Scientist: The target is a halobacterial output domain-containing protein from Marivita, possibly just one domain of it: MSECARTPVETSRCVIEAILRDLSDTYTGLDGGGIASITQDATWKYTVAIAREERLDLITYTVVLHDDGMVEITDRAKSTKSY

The starting binder is a nanobody, numbered sequentially along its chain: QVQLQESGGGLVQAGGSLRLSCAASGSTVSLYSVTWYRQAPGKQREWVATMASNGDTVYASSVEGRFTLSRDNAKNTVYLQMNSLKPEDTAVYYCNLYRNGVQYWGQGTQVTVSS

The predicted pose of the binder on its target:
Amino acid sequence: MSECARTPVETSRCVIEAILRDLSDTYTGLDGGGIASITQDATWKYTVAIAREERLDLITYTVVLHDDGMVEITDRAKSTKSY
Amino acid sequence: QVQLQESGGGLVQAGGSLRLSCAASGSTVSLYSVTWYRQAPGKQREWVATMASNGDTVYASSVEGRFTLSRDNAKNTVYLQMNSLKPEDTAVYYCNLYRNGVQYWGQGTQVTVSS
């Protein structure tokens, strides 16, 4: 059983790990940028900013943490932010 | 052993309201994460909303502000109140109970929103 629900830090670790795995599946080539930030916008909403040459790619994840510690990504919203 | 019965679907005009019910038997609904999904013909199943066992709720952006989850423990039932309905809400709605790696599904209830 995952220990993701034991403490807020463990919850954050598990959520961030799930997001990183999802990004790895989505950004499979070397032409993606690195992560500039991960921001918690609300209890179960996180925005990842990926640095590109002249813009940020923003991916906002909605996640659900189930009682057994399983993290489910339920939505992804993509946008961009120019400099 | 755990069984779910969705109900409350039907035909409604745009702007109208419906309340869907997910009644559980064989276990206590408050022990589960309860999720509504929907599926329109020819489309992939879409997550709509989840109520965690502690009562916390989260909604898809397409329904936030219009749909509300609630739970009546005495009736062992979770409700989805759907207001300001749009034709794009037309789908079969499914209730899902999740706990400890085990899921239970209902058979679905049809919601049709006419313009």

How does it sit?

Colleague: It has no reliable placement on the target. Every structure and binding effect here, however plausible, is computed rather than measured. Each step is compared with the reference, the best design so far.

Scientist: What does the nanobody's Tyr98→Trp do in CDR3?

Colleague: Predicted binding is reduced. The ring is larger, but neither version docks convincingly, so contacts cannot explain the drop.

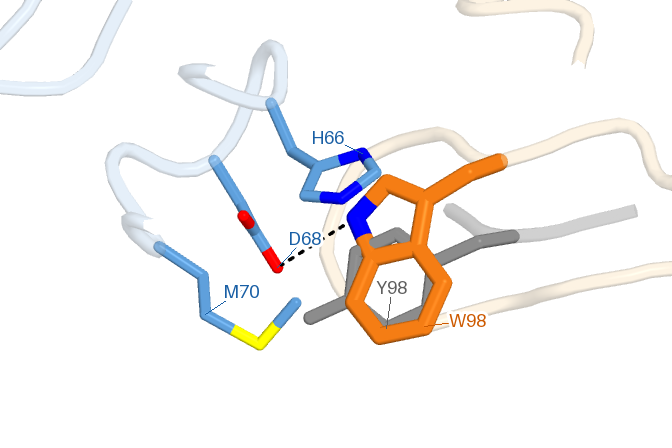
Tyr98→Trp near His66, Asp68 and Met70, with the old side chain gray, the new one orange and target residues blue. Here and below, any dashes link polar atoms that lie close in one sampled model; the text counts only contacts that most of the models share.

Scientist: And Ser33→Thr in CDR1?

Colleague: It is expected to hurt. Threonine keeps the hydroxyl and adds a methyl, and the placement stays uncertain.

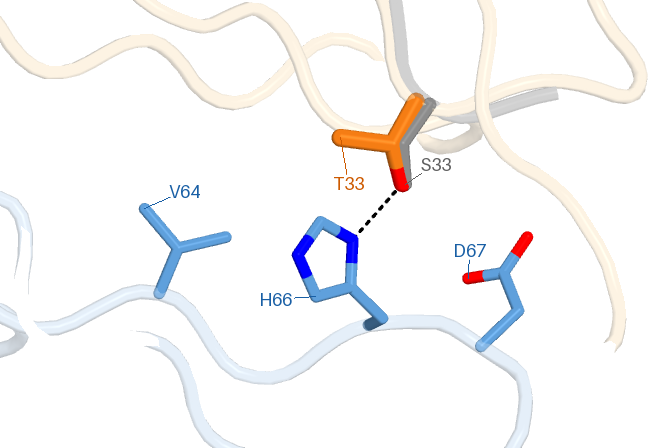
Ser33→Thr with the target's Val64, His66 and Asp67.

Scientist: What about Leu31→His, Ser53→Tyr and Tyr98→Leu, one in each CDR?

Colleague: Predicted affinity is lower. Rings arrive in CDR1 and CDR2 and one leaves CDR3, with no trustworthy interface to show which matters.

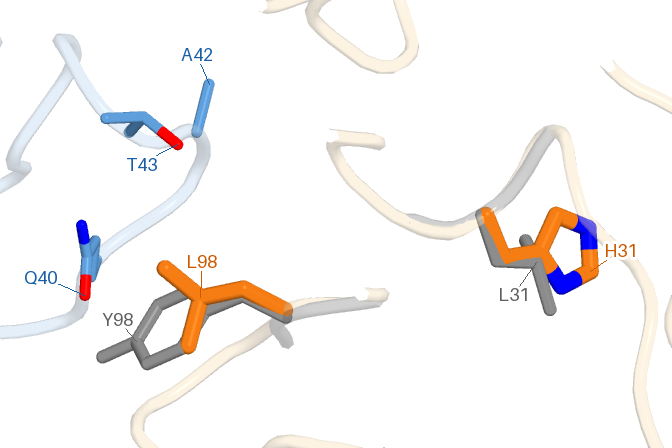
Tyr98→Leu and Leu31→His with the target's Gln40, Ala42 and Thr43, the old binder laid onto the new pose.

Scientist: How does Val102→Lys fare in CDR3?

Colleague: Predicted binding is weaker. A small hydrophobic side chain becomes long and positive, but no dependable contact accounts for the result.

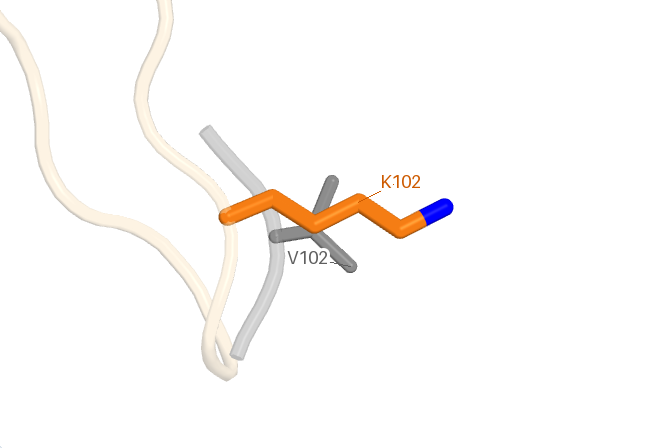
Val102→Lys, with no target residue close enough to draw.

Scientist: Suppose Tyr98→Trp comes with Ser53→Gly and Val58→Ile in CDR2?

Colleague: That combination is inferior by the score. Glycine allows more backbone freedom and isoleucine adds bulk, yet the nanobody remains unsettled.

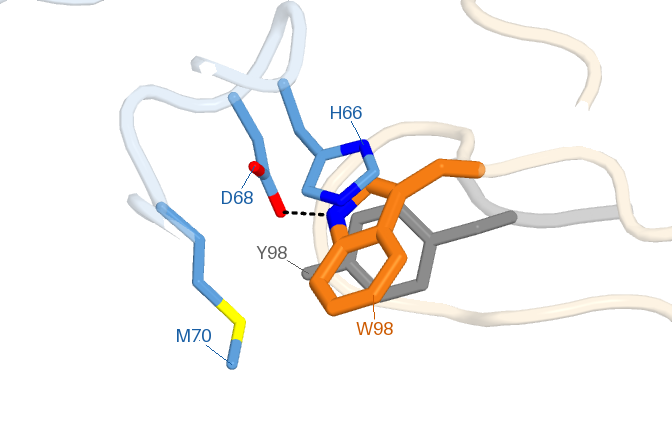
Tyr98→Trp with the target's His66, Asp68 and Met70.

Scientist: And Leu31→Ile, Thr50→Leu and Ser53→Gly?

Colleague: Together they are expected to hurt. CDR2 loses hydroxyls, though the docking is too uncertain to blame that. The starting design is still the reference.

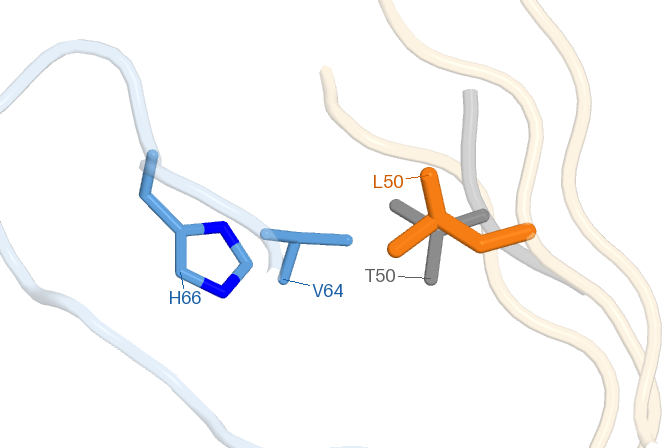
Thr50→Leu with the target's Val64 and His66.

Scientist: What happens with Ala52→Met and Ser53→His in CDR2, plus Tyr98→Trp?

Colleague: Predicted binding is greatly improved, and all three mutations carry forward. The nanobody now has a defined pose. Its Met52 nestles against the target's Trp44 and Val64, His53 rests on Asp67, and Trp98 lies against His66 and Met70.

Flexible methionine plausibly fits a hydrophobic patch that alanine is too short to fill, while tryptophan offers a broad packing face. No mutation earns sole credit, though, and Trp98 by itself is unfavorable in the starting design.

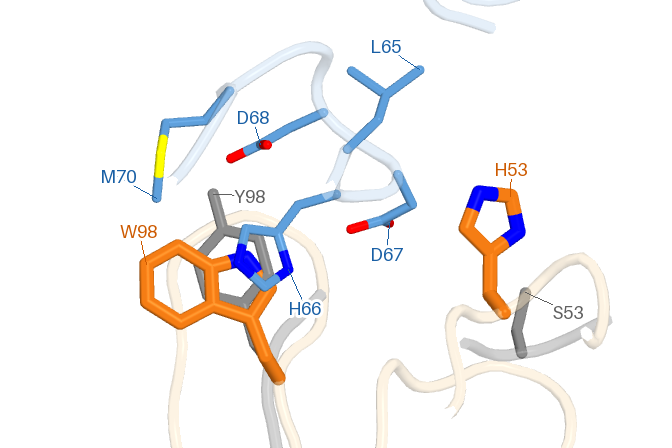
Tyr98→Trp and Ser53→His with the target's Leu65, His66, Asp67, Asp68 and Met70.

Scientist: From there, what does Gln103→Arg do in CDR3?

Colleague: Predicted affinity is higher, making this the new reference. Glutamine has no lasting target contact, whereas arginine forms a salt bridge with Glu72. Its reach and positive charge probably suit that acidic strand residue.

Elsewhere, the nanobody's Tyr32 comes to rest on Asp67 as His53 leaves it, and Trp98 gains a hydrogen bond to Asp68.

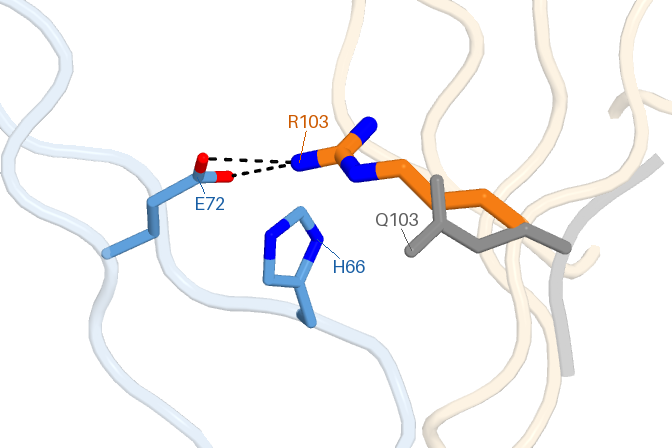
Gln103→Arg with the target's His66 and Glu72.

Scientist: What about Thr50→Ile in CDR2?

Colleague: Predicted binding is much weaker. Threonine sits against the target's Val64, and with isoleucine the pose becomes unreliable. A hydrophobic neighbor does not guarantee room for more bulk: the space may be tight, or the hydroxyl may matter.

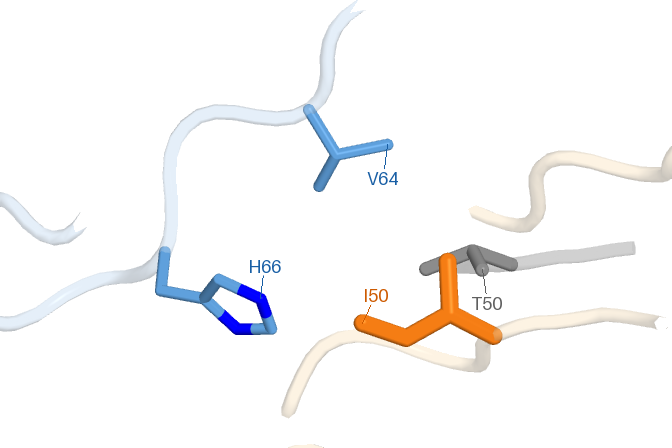
Thr50→Ile with the target's Val64 and His66.

Scientist: And Leu31→Asn, Met52→Val and Trp98→Met?

Colleague: They are expected to hurt badly, and the docking loses definition. Leu31 only grazes the target's Asp67, but Met52 covers Trp44 and Val64, while Trp98 engages His66, Met70 and Asp68. Shrinking those two is the likelier cause, and methionine also lacks tryptophan's ring NH for hydrogen bonding.

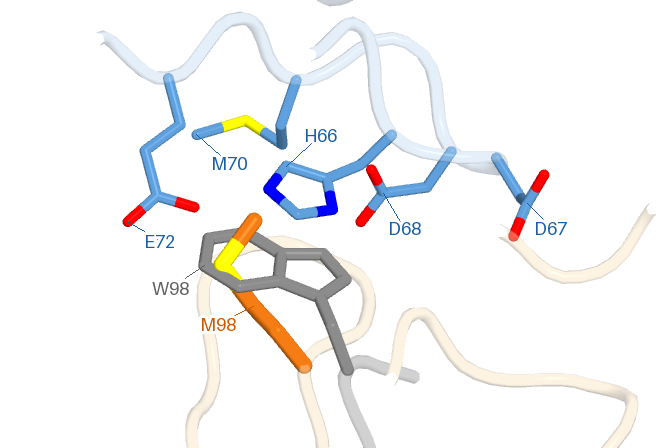
Trp98→Met with the target's His66, Asp67, Asp68, Met70 and Glu72.

Scientist: How about Tyr32→Arg in CDR1, Asp56→Asn in CDR2 and Arg99→Lys in CDR3?

Colleague: Predicted binding is reduced. Arg32 replaces tyrosine's packing with a salt bridge to the target's Asp67, and His53 returns to that residue. However, Asn56 touches Trp44 without aspartate's hydrogen bond, and Lys99 loses arginine's faint contact with Asp67.

The nanobody's Val58 also leaves Thr62, and its Asn100 loses a backbone hydrogen bond to Asp67. The new charge pair apparently cannot offset these losses.

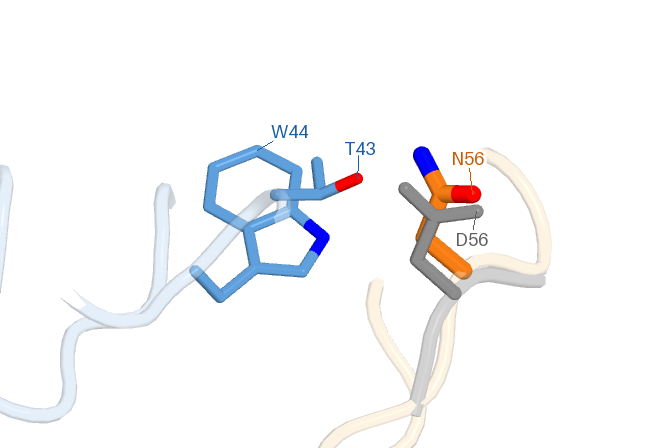
Asp56→Asn with the target's Thr43 and Trp44.

Scientist: What of Tyr32→Asp, Arg99→Asp and Gly101→Tyr?

Colleague: Predicted affinity is far lower, with no credible placement. In the reference, Tyr32 and Arg99 adjoin the target's Asp67, and the Gly101 backbone hydrogen-bonds to Asp68. New negative charges could be repelled by this acidic loop, and tyrosine might crowd it.

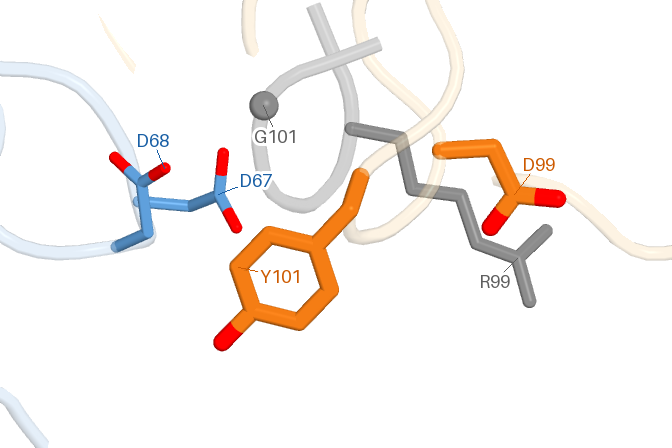
Gly101→Tyr and Arg99→Asp with the target's Asp67 and Asp68, the variant laid onto the earlier design's pose.

Scientist: And Tyr32→Lys, Met52→Ser and Gly101→Ser?

Colleague: Predicted binding falls sharply, and the pose is again doubtful. Lysine could in principle complement the target's Asp67, but small, polar serine is a poor substitute for methionine against Trp44 and Val64. Replacing glycine may also disturb the backbone bond to Asp68. These effects cannot be separated.

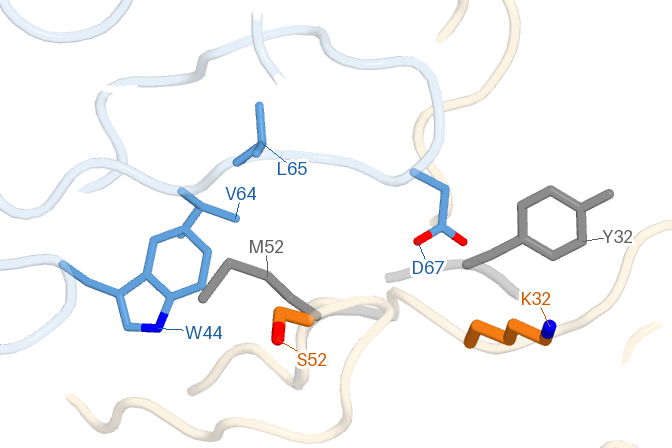
Met52→Ser and Tyr32→Lys with the target's Trp44, Val64, Leu65 and Asp67.

Scientist: What does Met52→Tyr do alone?

Colleague: It is expected to hurt greatly, leaving the nanobody without a settled position. A rigid ring presumably cannot follow the contour of the target's Trp44 and Val64 as methionine does. With valine and serine also appearing in weaker designs, shape seems to matter as well as size.

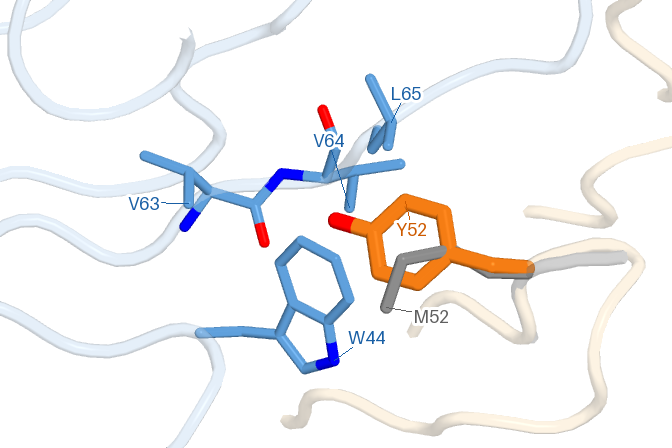
Met52→Tyr with the target's Trp44, Val63, Val64 and Leu65, the variant laid onto the earlier design's pose.

Scientist: What about Met52→Gln, Val58→Ile and Arg103→Gln?

Colleague: Predicted binding is far weaker, and the docking is uncertain. Glutamine is about methionine's length but brings a polar amide to a hydrophobic patch. Isoleucine enlarges a side chain already against the target's Trp44 and Thr62. Reverting Arg103 removes Glu72's charged partner, but the nanobody docks without it earlier, so that is unlikely to explain everything.

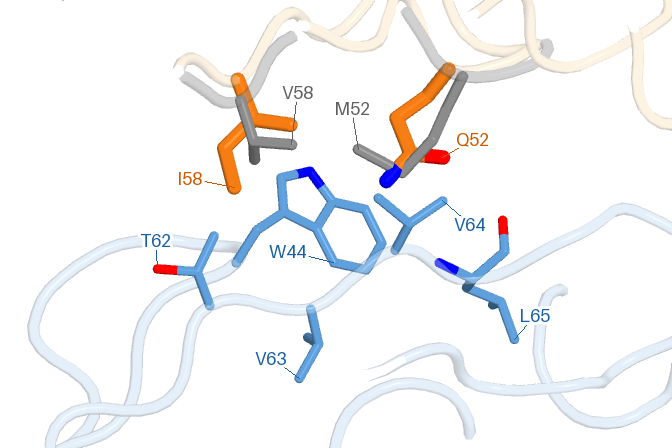
Met52→Gln and Val58→Ile with the target's Trp44, Thr62, Val63, Val64 and Leu65.

Scientist: And Tyr32→Ile, Asp56→Gly and Gly101→Lys?

Colleague: Predicted affinity is much lower, although a pose survives. Ile32 merely brushes the target's Asp67, and Gly56 gives up both packing and hydrogen bonding with Trp44. Asn100 loses its backbone bond to Asp67, while His53 regains contact there.

Lys101 keeps the backbone bond to Asp68 and adds contact with Met70, so that bond does not require glycine. The losses at 32 and 56 are the likelier culprits.

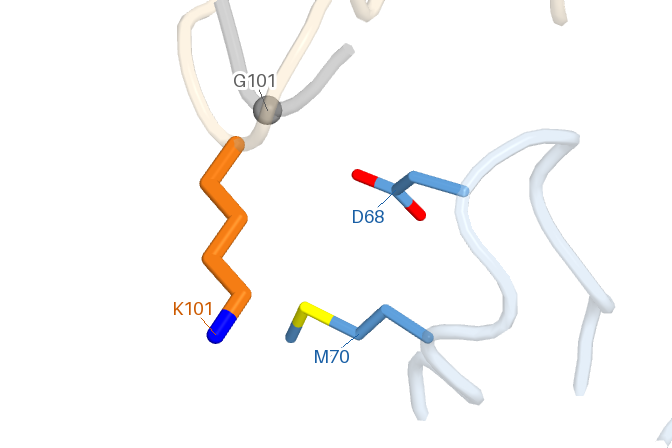
Gly101→Lys with the target's Asp68 and Met70.

Scientist: How does Asp56→Tyr fare?

Colleague: Predicted binding is greatly reduced, with no dependable pose. Aspartate both touches and hydrogen-bonds to the target's Trp44. The asparagine and glycine variants lack that bond, and tyrosine may not preserve it either, suggesting that a compact carboxylate suits this spot.

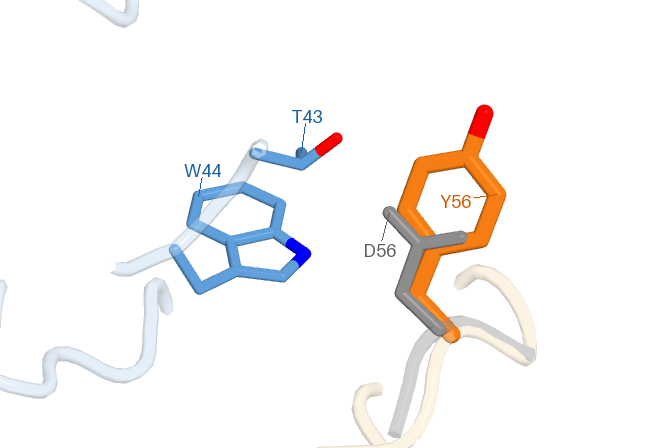
Asp56→Tyr with the target's Thr43 and Trp44.

Scientist: Which design is best overall?

Colleague: The one carrying Ala52→Met, Ser53→His, Tyr98→Trp and Gln103→Arg. Its predicted binding is far stronger than the start's, with moderate confidence in the interface.

Its sequence is: QVQLQESGGGLVQAGGSLRLSCAASGSTVSLYSVTWYRQAPGKQREWVATMMHNGDTVYASSVEGRFTLSRDNAKNTVYLQMNSLKPEDTAVYYCNLWRNGVRYWGQGTQVTVSS

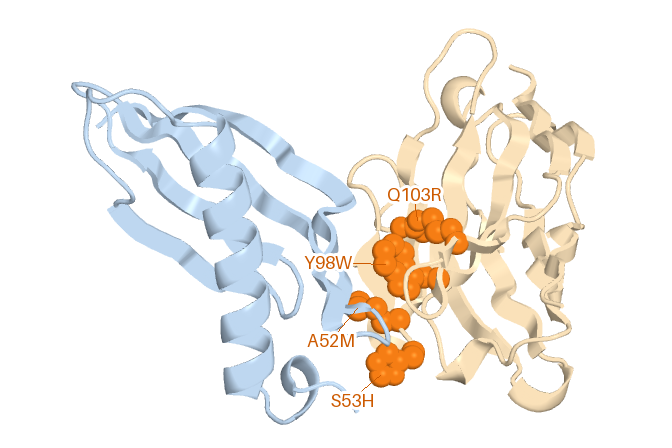
The whole final complex, with the target pale blue, the binder pale orange and side chains that differ from the start as orange spheres.

Scientist: So what does this target want from a binder?

Colleague: The predictions favor close-fitting cover for its Trp44 and the strand bearing Thr62 and Val64. The nanobody supplies flexible, hydrophobic Met52, compact Thr50 and Val58, and hydrogen-bonding Asp56. Its framework helps, with Trp47 against Thr62, Thr74 and Asp75, and Glu64 salt-bridging Lys45.

Around the target's His66 and Met70, they favor broad, aromatic Trp98 alongside the CDR2 mutations, with Ser33 hydrogen-bonding to His66. The acidic Asp67 and Asp68 loop takes Tyr32's ring and hydrogen bonds from Trp98 and the Asn100 and Gly101 backbones, while Glu72 suits positive Arg103.

They disfavor isoleucine at 50 and tyrosine at 52 or 56. Evidence from combined mutations also argues against small or polar residues at 52, negative charges facing the acidic loop, and giving up established hydrogen bonds for a new salt bridge.